# Fitting a nanobody to a ComFB family protein

How can a nanobody grip a surface where oily side chains, charged groups and exposed backbone lie side by side? It has to cover the hydrophobic parts while giving partners to the polar groups it takes away from water. That is the problem posed by this site on a late competence development ComFB family protein from Eubacteriales.

Target sequence: MQLKNYMEEVVASVIKRVLKDANCCTCEKCINDVTAIALNNLPPRYIVTEEGELYLKFREIQQQYEVDAIAAILRAAEIVKKNPRHA

Starting nanobody: QVQLVESGGGSVQAGGSLRLSCAASGNTDSIAYMGWFRQGPGKEREGVASIRAGGDSTYYTDSVKGRFTISQDNAKNTIYLQMNSLKPEDTAMYFCAGLAEEEVSRNAYLLRLYWGRGTQVTVSS

Structure prediction before any mutation:
């Protein structure tokens, strides 16, 4: 079984919208930097059941995790905006 | 371990009603969400309704909104699905599911999905 941190999918699902609303650059480098910082500040949630594709069907859990992810993304975006690593 | 046992399935004519129950037993303290999924003939399993354990937050798939109501009795570790205005397309095997959030250390969680055996709902025209 391949171990997967569900929070990676949650961050990926909202990051472009959140960065656009926060006036942060949405280029690939900035998205990767914000994603990494956000994930380092989110409690991981590892899926240990082989029916993993069905986790996305529990919409309330996705909504709660999205709230946490957006907060982490916004904090990460402030860091990236001050020190962008693109030309 | 968590066991989920569904009941209340059966056959009904279109426009009728059924009430499904799902009782959870075992190590239920870690269950964060419970819900109902269904699988019709030749179709993939789809989410129908879910509820946050011990809370009021609910979700319904669009095709059942206004007709189905999910509820819970926290003292019995049981959820219910009240199905009204049933249609032939609601015919499916209905499964109870529970999602556990198991904290294994500070700031780390394991996610486990538990399934019941299913209960058949058949709606005839």
């Amino acid at each position: 079984m391949q171990l997967k941190n569900y929070m990676e999918e949650v961050v990926a699902s909202v990051i472009k919208r959140v960065l656009k609303d926060a006036n942060c650059c949405t280029c690939e480098k900035c998205i990767n930097d914000v994603t990494a910082i956000a994930l380092n500040n989110l409690p991981p949630r590892y899926i240990v059941t082989e029916e993993g594709e069905l986790y996305l069907k529990f919409r309330e859990i996705q909504q709660q995790y999205e709230v946490d992810a957006i907060a982490a993304i916004l904090r990460a975006a402030e860091i990236v905006k001050k020190n962008p690593r693109h030309a | 371990q968590v066991q989920l046992v569904e009941s209340g399935g059966g056959s009904v004519q279109a426009g009728g009603s059924l009430r499904l129950s799902c009782a959870a037993s075992g190590n239920t303290d870690s269950i964060a969400y419970m819900g109902w999924f269904r699988q019709g003939p030749g179709k993939e399993r789809e989410g129908v309704a879910s509820i946050r354990a011990g809370g009021d937050s609910t979700y319904y798939t669009d095709s059942v909104k206004g007709r189905f109501t999910i509820s819970q009795d926290n003292a019995k570790n049981t959820i219910y699905l009240q199905m009204n205005s049933l249609k032939p397309e609601d015919t499916a095997m209905y499964f109870c599911a529970g999602l556990a959030e198991e904290e294994v250390s500070r700031n780390a969680y394991l996610l486990r999905l538990y399934w019941g055996r299913g209960t058949q709902v058949t709606v005839s025209s």

Structures are modelled, and computation alone decides whether a replacement strengthens, weakens or maintains binding. Numbering is sequential along each chain, with no antibody scheme. Each step modifies the best design so far and is compared with it. Replaced residues always belong to the nanobody, and the residues they touch to the target.

## Step 1: p.Ala108Arg/p.Leu111Phe

In CDR3, Ala108 rests on the target's Pro44. Leu111 nestles among Tyr6, Arg45, Ile47 and Tyr55, pairing its backbone with Tyr46 and Val48.

The variant ranks worse and cannot be placed reliably on the target. Either larger side chain might crowd this stretch of paired backbone.

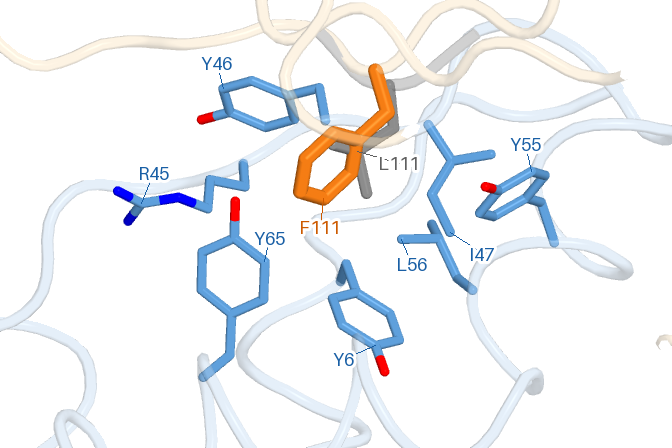
The p.Leu111Phe replacement near Tyr6, Arg45 and Ile47, with the old side chain gray, the new one orange and target residues blue. Only one of the repeated predictions is pictured each time, with dashes for its possible hydrogen bonds; only those that persist from model to model count as bonds in the text.

## Step 2: p.Ser57Thr/p.Glu101Lys

CDR2's Ser57 grazes Glu60. CDR3's Glu101 forms a salt bridge with Arg45 and a hydrogen bond with Tyr65.

Predicted binding is weaker, with no dependable pose. The charge reversal is the likelier cause, since lysine would repel the target's arginine.

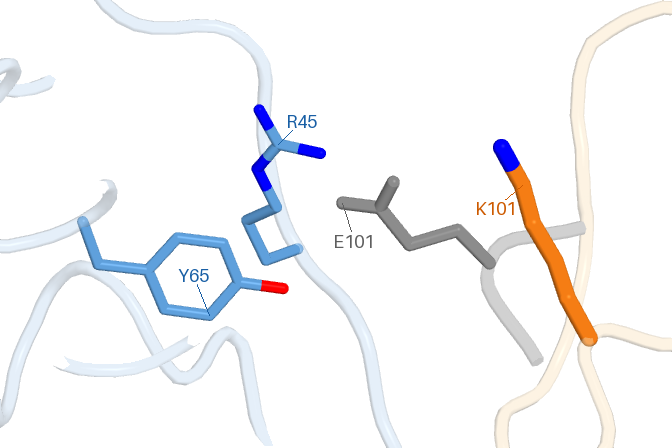
The p.Glu101Lys replacement beside Arg45 and Tyr65.

## Step 3: p.Thr58Gln/p.Tyr109Leu/p.Leu113Tyr

Thr58 in CDR2 brushes Glu60. In CDR3, Tyr109 lies against Pro43 and Arg45, its backbone bonded to Pro44 and Tyr46, while Leu113 touches Thr49 and Phe58.

This trio ranks worse, and its placement is uncertain. Losing the ring at 109 may matter, though the effects cannot be separated.

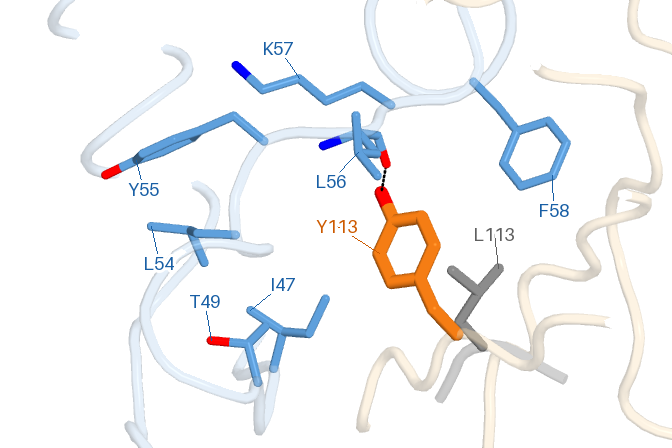
The p.Leu113Tyr replacement near Thr49, Lys57 and Phe58.

## Step 4: p.Tyr33Ala/p.Arg112Tyr/p.Leu113Glu

CDR1's Tyr33 covers Phe58, Glu60 and Ile61. In CDR3, Arg112 meets Val48, and Leu113 meets Thr49 and Phe58.

The design is predicted to bind more weakly, and no clear docking emerges. One possible cost is putting glutamate's charge against the target's Phe58.

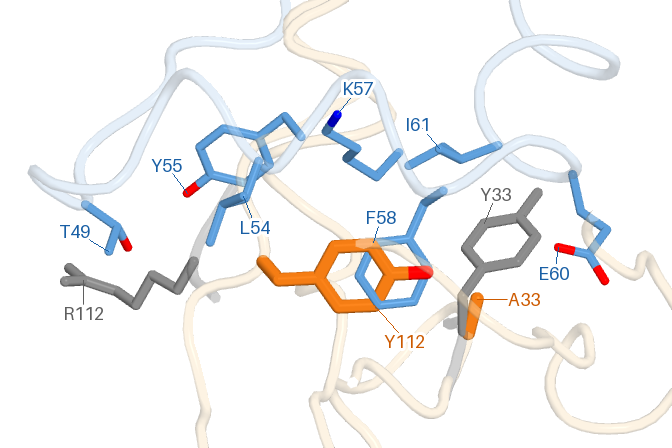
The p.Tyr33Ala/p.Arg112Tyr replacements, overlaid on the earlier pose, near Phe58, Glu60 and Ile61.

## Step 5: p.Met34Phe/p.Ser50Lys/p.Arg112Tyr

Met34 in CDR1 skims Phe58. CDR2's Ser50 sits against that ring and hydrogen-bonds to Glu60, and Arg112 contacts Val48.

The result ranks worse, without a trustworthy complex. Lysine complements the target's Glu60 in charge but may be too long for serine's space.

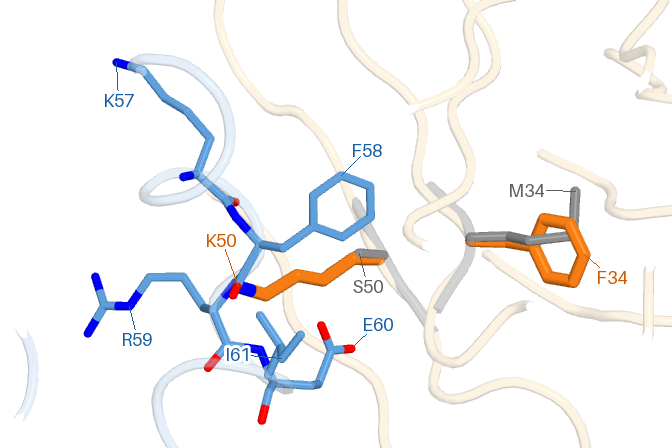
The p.Met34Phe/p.Ser50Lys replacements, overlaid on the earlier pose, near Phe58 and Glu60.

## Step 6: p.Arg52Pro/p.Ser57Ala/p.Glu101Arg

In CDR2, Arg52 lightly touches Glu60 and Gln64, and Ser57 grazes Glu60. Glu101 engages Arg45 and Tyr65.

Modelled binding weakens and the pose is unresolved. A positive charge facing the target's Arg45 is again suspect, although proline could also distort CDR2.

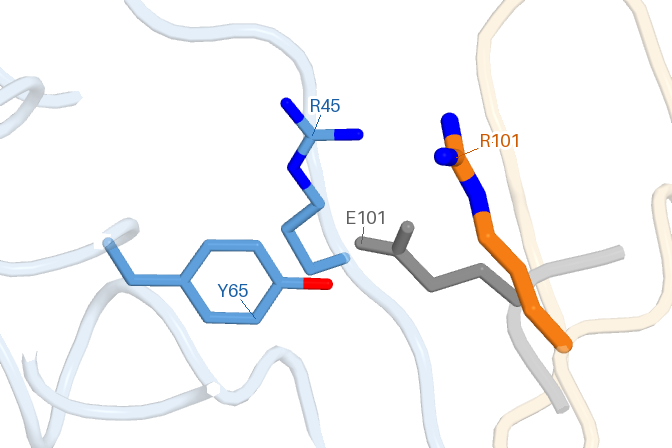
The p.Glu101Arg replacement beside Arg45 and Tyr65.

## Step 7: p.Asp29Tyr

Asp29 in CDR1 has no consistent contact with the target.

The ranking is essentially unchanged, so the replacement is not kept. Tyrosine finds no steady partner either, which probably explains the tie. Elsewhere, the nanobody's Leu113 picks up the target's Leu54.

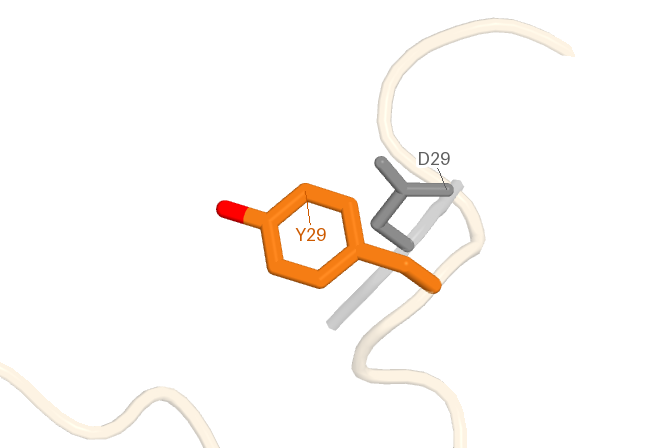
The p.Asp29Tyr replacement, with no target residue close enough to draw.

## Step 8: p.Ser50Asn/p.Leu99Val/p.Tyr109Phe

Ser50 contacts Phe58 and Glu60, CDR3's Leu99 presses on Tyr55, Phe58 and Ile61, and Tyr109 covers Pro43 and Arg45.

Although fairly conservative, the set ranks worse and yields no convincing pose. Asparagine may crowd the target's Phe58, valine may fall short of it, or the tyrosine hydroxyl may matter.

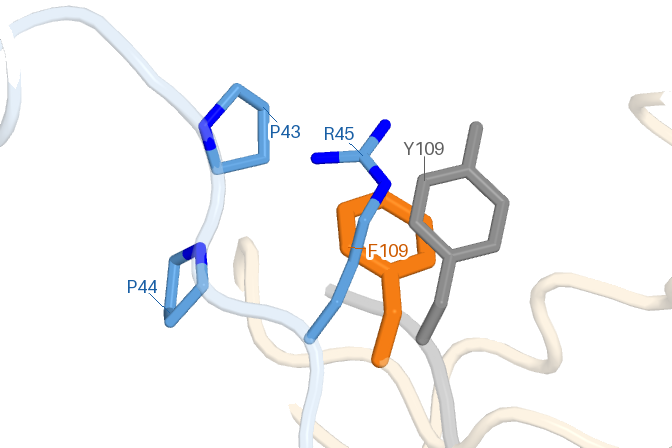
The p.Tyr109Phe replacement beside Pro43, Pro44 and Arg45.

## Step 9: p.Glu101Lys/p.Tyr109Asn

Both original residues meet Arg45, Glu101 through charge and Tyr109 through packing.

The pair is predicted to bind more weakly, in no well-defined orientation. Removing both interactions with that arginine is a plausible reason.

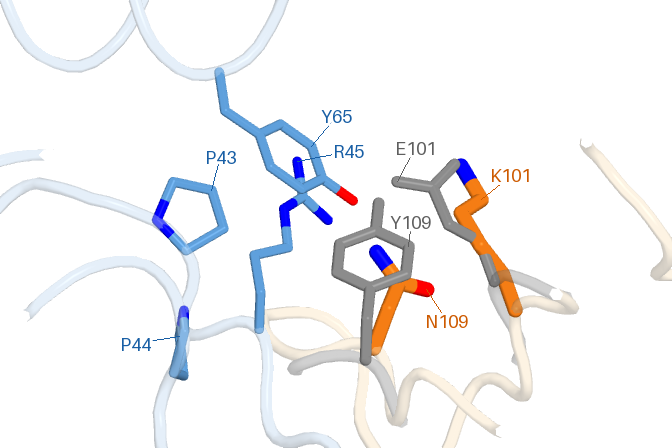
The p.Glu101Lys/p.Tyr109Asn replacements near Pro43, Arg45 and Tyr65.

## Step 10: p.Ser50Lys/p.Ala97Leu/p.Leu111Pro

Ser50 and CDR3's Ala97 both touch Phe58, while Leu111 pairs its backbone with Tyr46 and Val48.

This variant ranks worse and has no reliable pose. Proline lacks the amide hydrogen used in backbone pairing, and the other replacements may crowd the target's Phe58. The starting nanobody remains the best design so far.

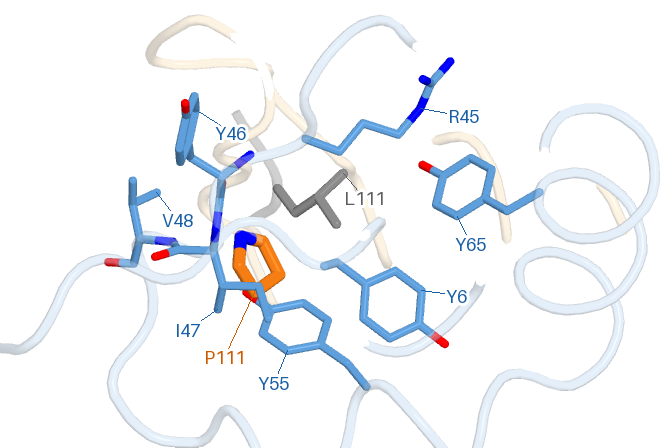
The p.Leu111Pro replacement, overlaid on the earlier pose, near Tyr46, Ile47 and Val48.

## Step 11: p.Tyr59Ser

CDR2's Tyr59 leans on the target's Arg59 and Glu60.

The design ranks better, and serine is carried forward. It only brushes Phe58 and Glu60, while the nanobody's Leu111 trades the target's Tyr6 for Leu56. These contacts do not explain the gain; perhaps removing the ring lets the nanobody settle more comfortably.

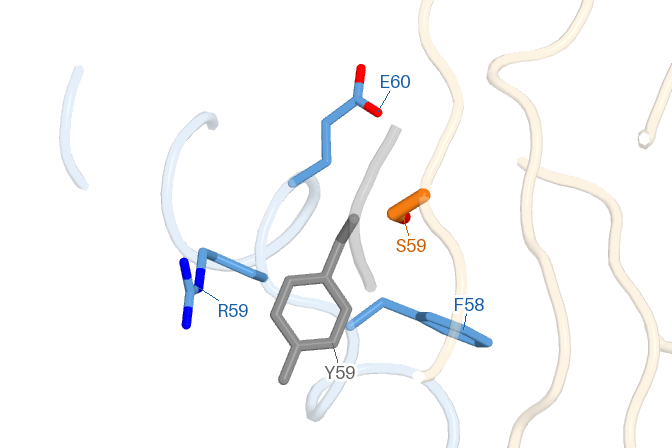
The p.Tyr59Ser replacement beside Phe58, Arg59 and Glu60.

## Step 12: p.Ala53Arg/p.Ser59Tyr/p.Leu113Glu

Ala53 in CDR2 has no steady partner, and Ser59 skims Phe58 and Glu60. Leu113 now touches Glu51, Gly52 and Tyr55, with a backbone hydrogen bond to Thr49.

Predicted binding falls, leaving the placement in doubt. Tyrosine undoes the previous gain, and glutamate may be repelled by the target's Glu51.

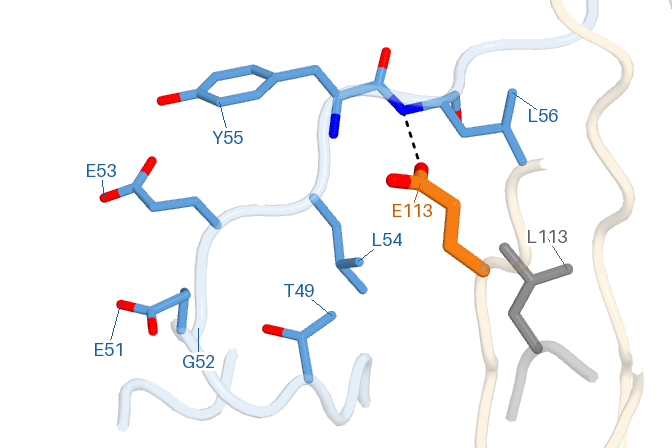
The p.Leu113Glu replacement near Thr49, Glu51 and Tyr55.

## Step 13: p.Tyr33Ala/p.Arg52Lys

Tyr33 currently lies on Tyr55 and Ile61, and Arg52 just reaches Gln64.

Tighter binding is predicted, so both replacements stay. Ala33 contacts Phe58 and Ile61, and Lys52 hydrogen-bonds to Gln64. The nanobody's Ala32 gains Ile61, Ser59 gains a backbone hydrogen bond to Glu60, and Leu110 gains Tyr46. Leu111 and Arg112 lose their links to the target's Val48.

Less bulk may let CDR1 and CDR2 approach the target helix, though neither replacement is tested alone. The alanine also appeared in step 4, suggesting that its companions caused that setback.

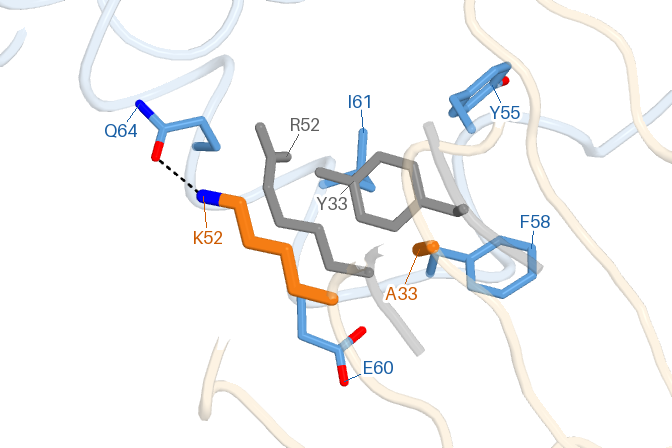
The p.Tyr33Ala/p.Arg52Lys replacements near Phe58, Ile61 and Gln64.

## Step 14: p.Glu101Val/p.Tyr109Val/p.Leu110Ile

Glu101 bonds to Arg45 and Tyr65, Tyr109 covers Pro43 and Arg45, and neighbouring Leu110 touches Tyr46.

The variant ranks far worse, with no credible docking. Valines supply neither a salt bridge nor a broad ring, which probably loosens CDR3's hold.

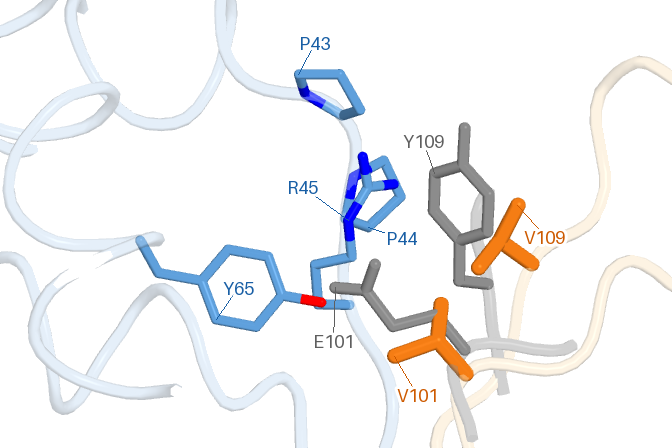
The p.Glu101Val/p.Tyr109Val replacements near Pro43, Arg45 and Tyr65.

## Step 15: p.Gly54Ser/p.Leu110Tyr/p.Leu113Tyr

CDR2's Gly54 makes no lasting contact. Leu110 touches Tyr46, and Leu113 rests on Leu54, Lys57 and Phe58.

This combination ranks better, and all three are retained. Ser54 still has no steady partner, but Tyr110 spans Leu3 and Tyr46. Tyr113 lies against Lys57 and Phe58 and hydrogen-bonds to the Lys57 backbone. Broader packing and that added bond may account for the gain, though the credit cannot be divided. Tyr113 also appeared in step 3, so its context seems to matter.

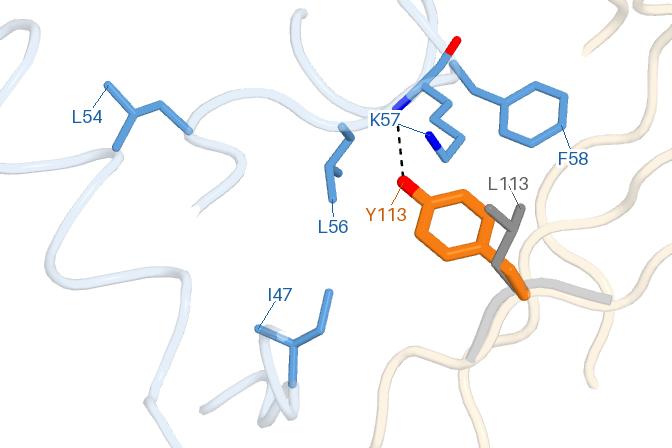
The p.Leu113Tyr replacement near Leu54, Lys57 and Phe58.

## Step 16: p.Ser59Tyr/p.Tyr110Leu/p.Tyr113Leu

Ser59 now hydrogen-bonds to Glu60 through both backbone and side chain. Tyr110 covers Leu3 and Tyr46, and Tyr113 engages Lys57 and Phe58.

Restoring the starting residues gives much weaker predicted binding. Tyr59 rests on Arg59, Leu110 on Val48, and Leu113 on Thr49, Leu54 and Phe58. The nanobody's Ile51 gains a backbone bond to Glu60, while Ala32 loses Ile61. That new bond apparently cannot offset the lost hydrogen bonds and aromatic packing.

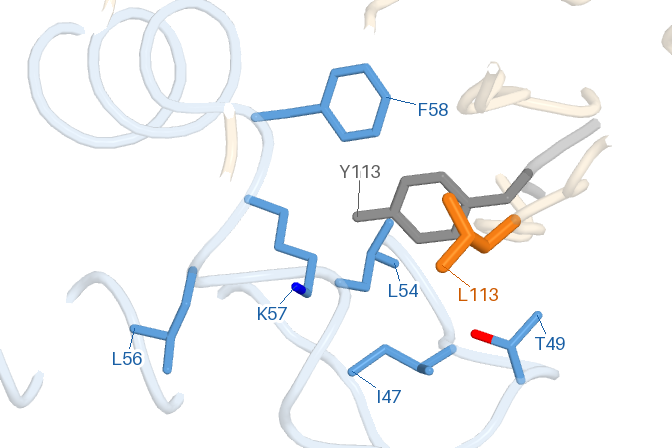
The p.Tyr113Leu replacement near Thr49, Leu54 and Phe58.

## Step 17: p.Ala97Ile/p.Tyr113Leu

Ala97 only grazes Phe58, while Tyr113 lies on it and bonds to the Lys57 backbone.

The pair ranks worse and is dropped. Ile97 packs against Phe58, and Leu113 touches Thr49, Leu54, Lys57 and Phe58 without the hydrogen bond. The nanobody's Ala32 loses Ile61, Phe37 loses Phe58, and Ser59 loses its side-chain bond to Glu60. Isoleucine may push the surfaces apart, or the missing tyrosine may be responsible.

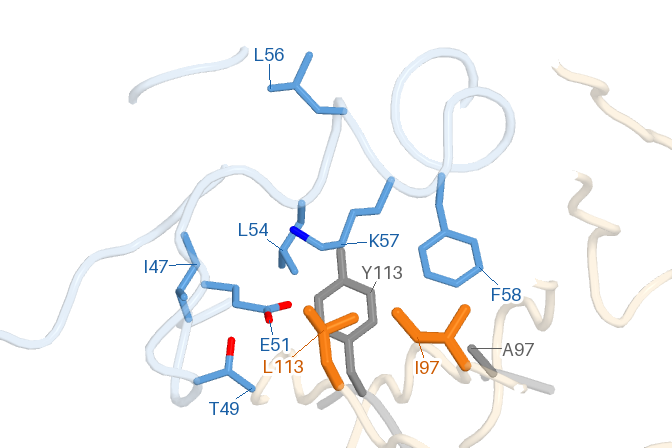
The p.Ala97Ile/p.Tyr113Leu replacements near Leu54, Lys57 and Phe58.

## The resulting nanobody

The overall best comes from step 15 and carries p.Tyr33Ala/p.Arg52Lys/p.Gly54Ser/p.Tyr59Ser/p.Leu110Tyr/p.Leu113Tyr. It ranks far better than the start, with a confidently modelled interface.

Final sequence: QVQLVESGGGSVQAGGSLRLSCAASGNTDSIAAMGWFRQGPGKEREGVASIKASGDSTSYTDSVKGRFTISQDNAKNTIYLQMNSLKPEDTAMYFCAGLAEEEVSRNAYYLRYYWGRGTQVTVSS

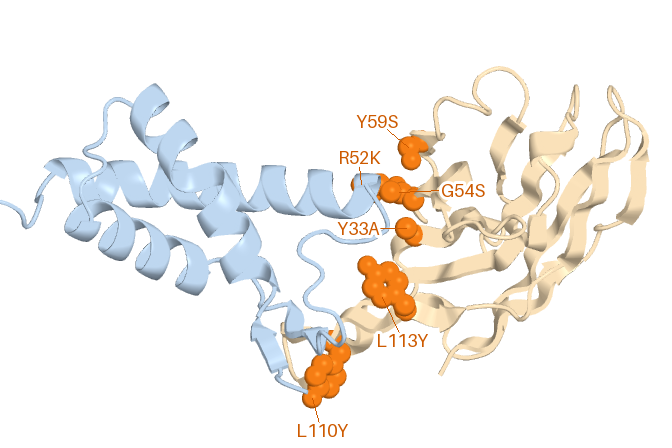
The final complex, with the target pale blue, the nanobody pale orange and side chains that differ from the start as orange spheres.

## What this target wants

Around the target's Phe58 and Ile61, the predictions favor close packing from the nanobody's Ala33, Phe37, Leu99 and Tyr113, the last also bonding to the Lys57 backbone. Small serines at nanobody positions 50 and 59 serve the target's Glu60, and Lys52 reaches Gln64.

Along the target strand, they favor backbone pairing through the nanobody's Tyr109 and Leu111, with leucine against Tyr6 and Ile47, and a ring at 110 over Leu3 and Tyr46. The nanobody's Glu101 supplies a negative partner for Arg45.

They disfavor tyrosine at nanobody position 59. With less certainty, because these replacements came in groups, they also argue against losing Glu101 or Tyr109, enlarging positions 50 or 97, placing phenylalanine or proline at 111, and putting glutamate at 113.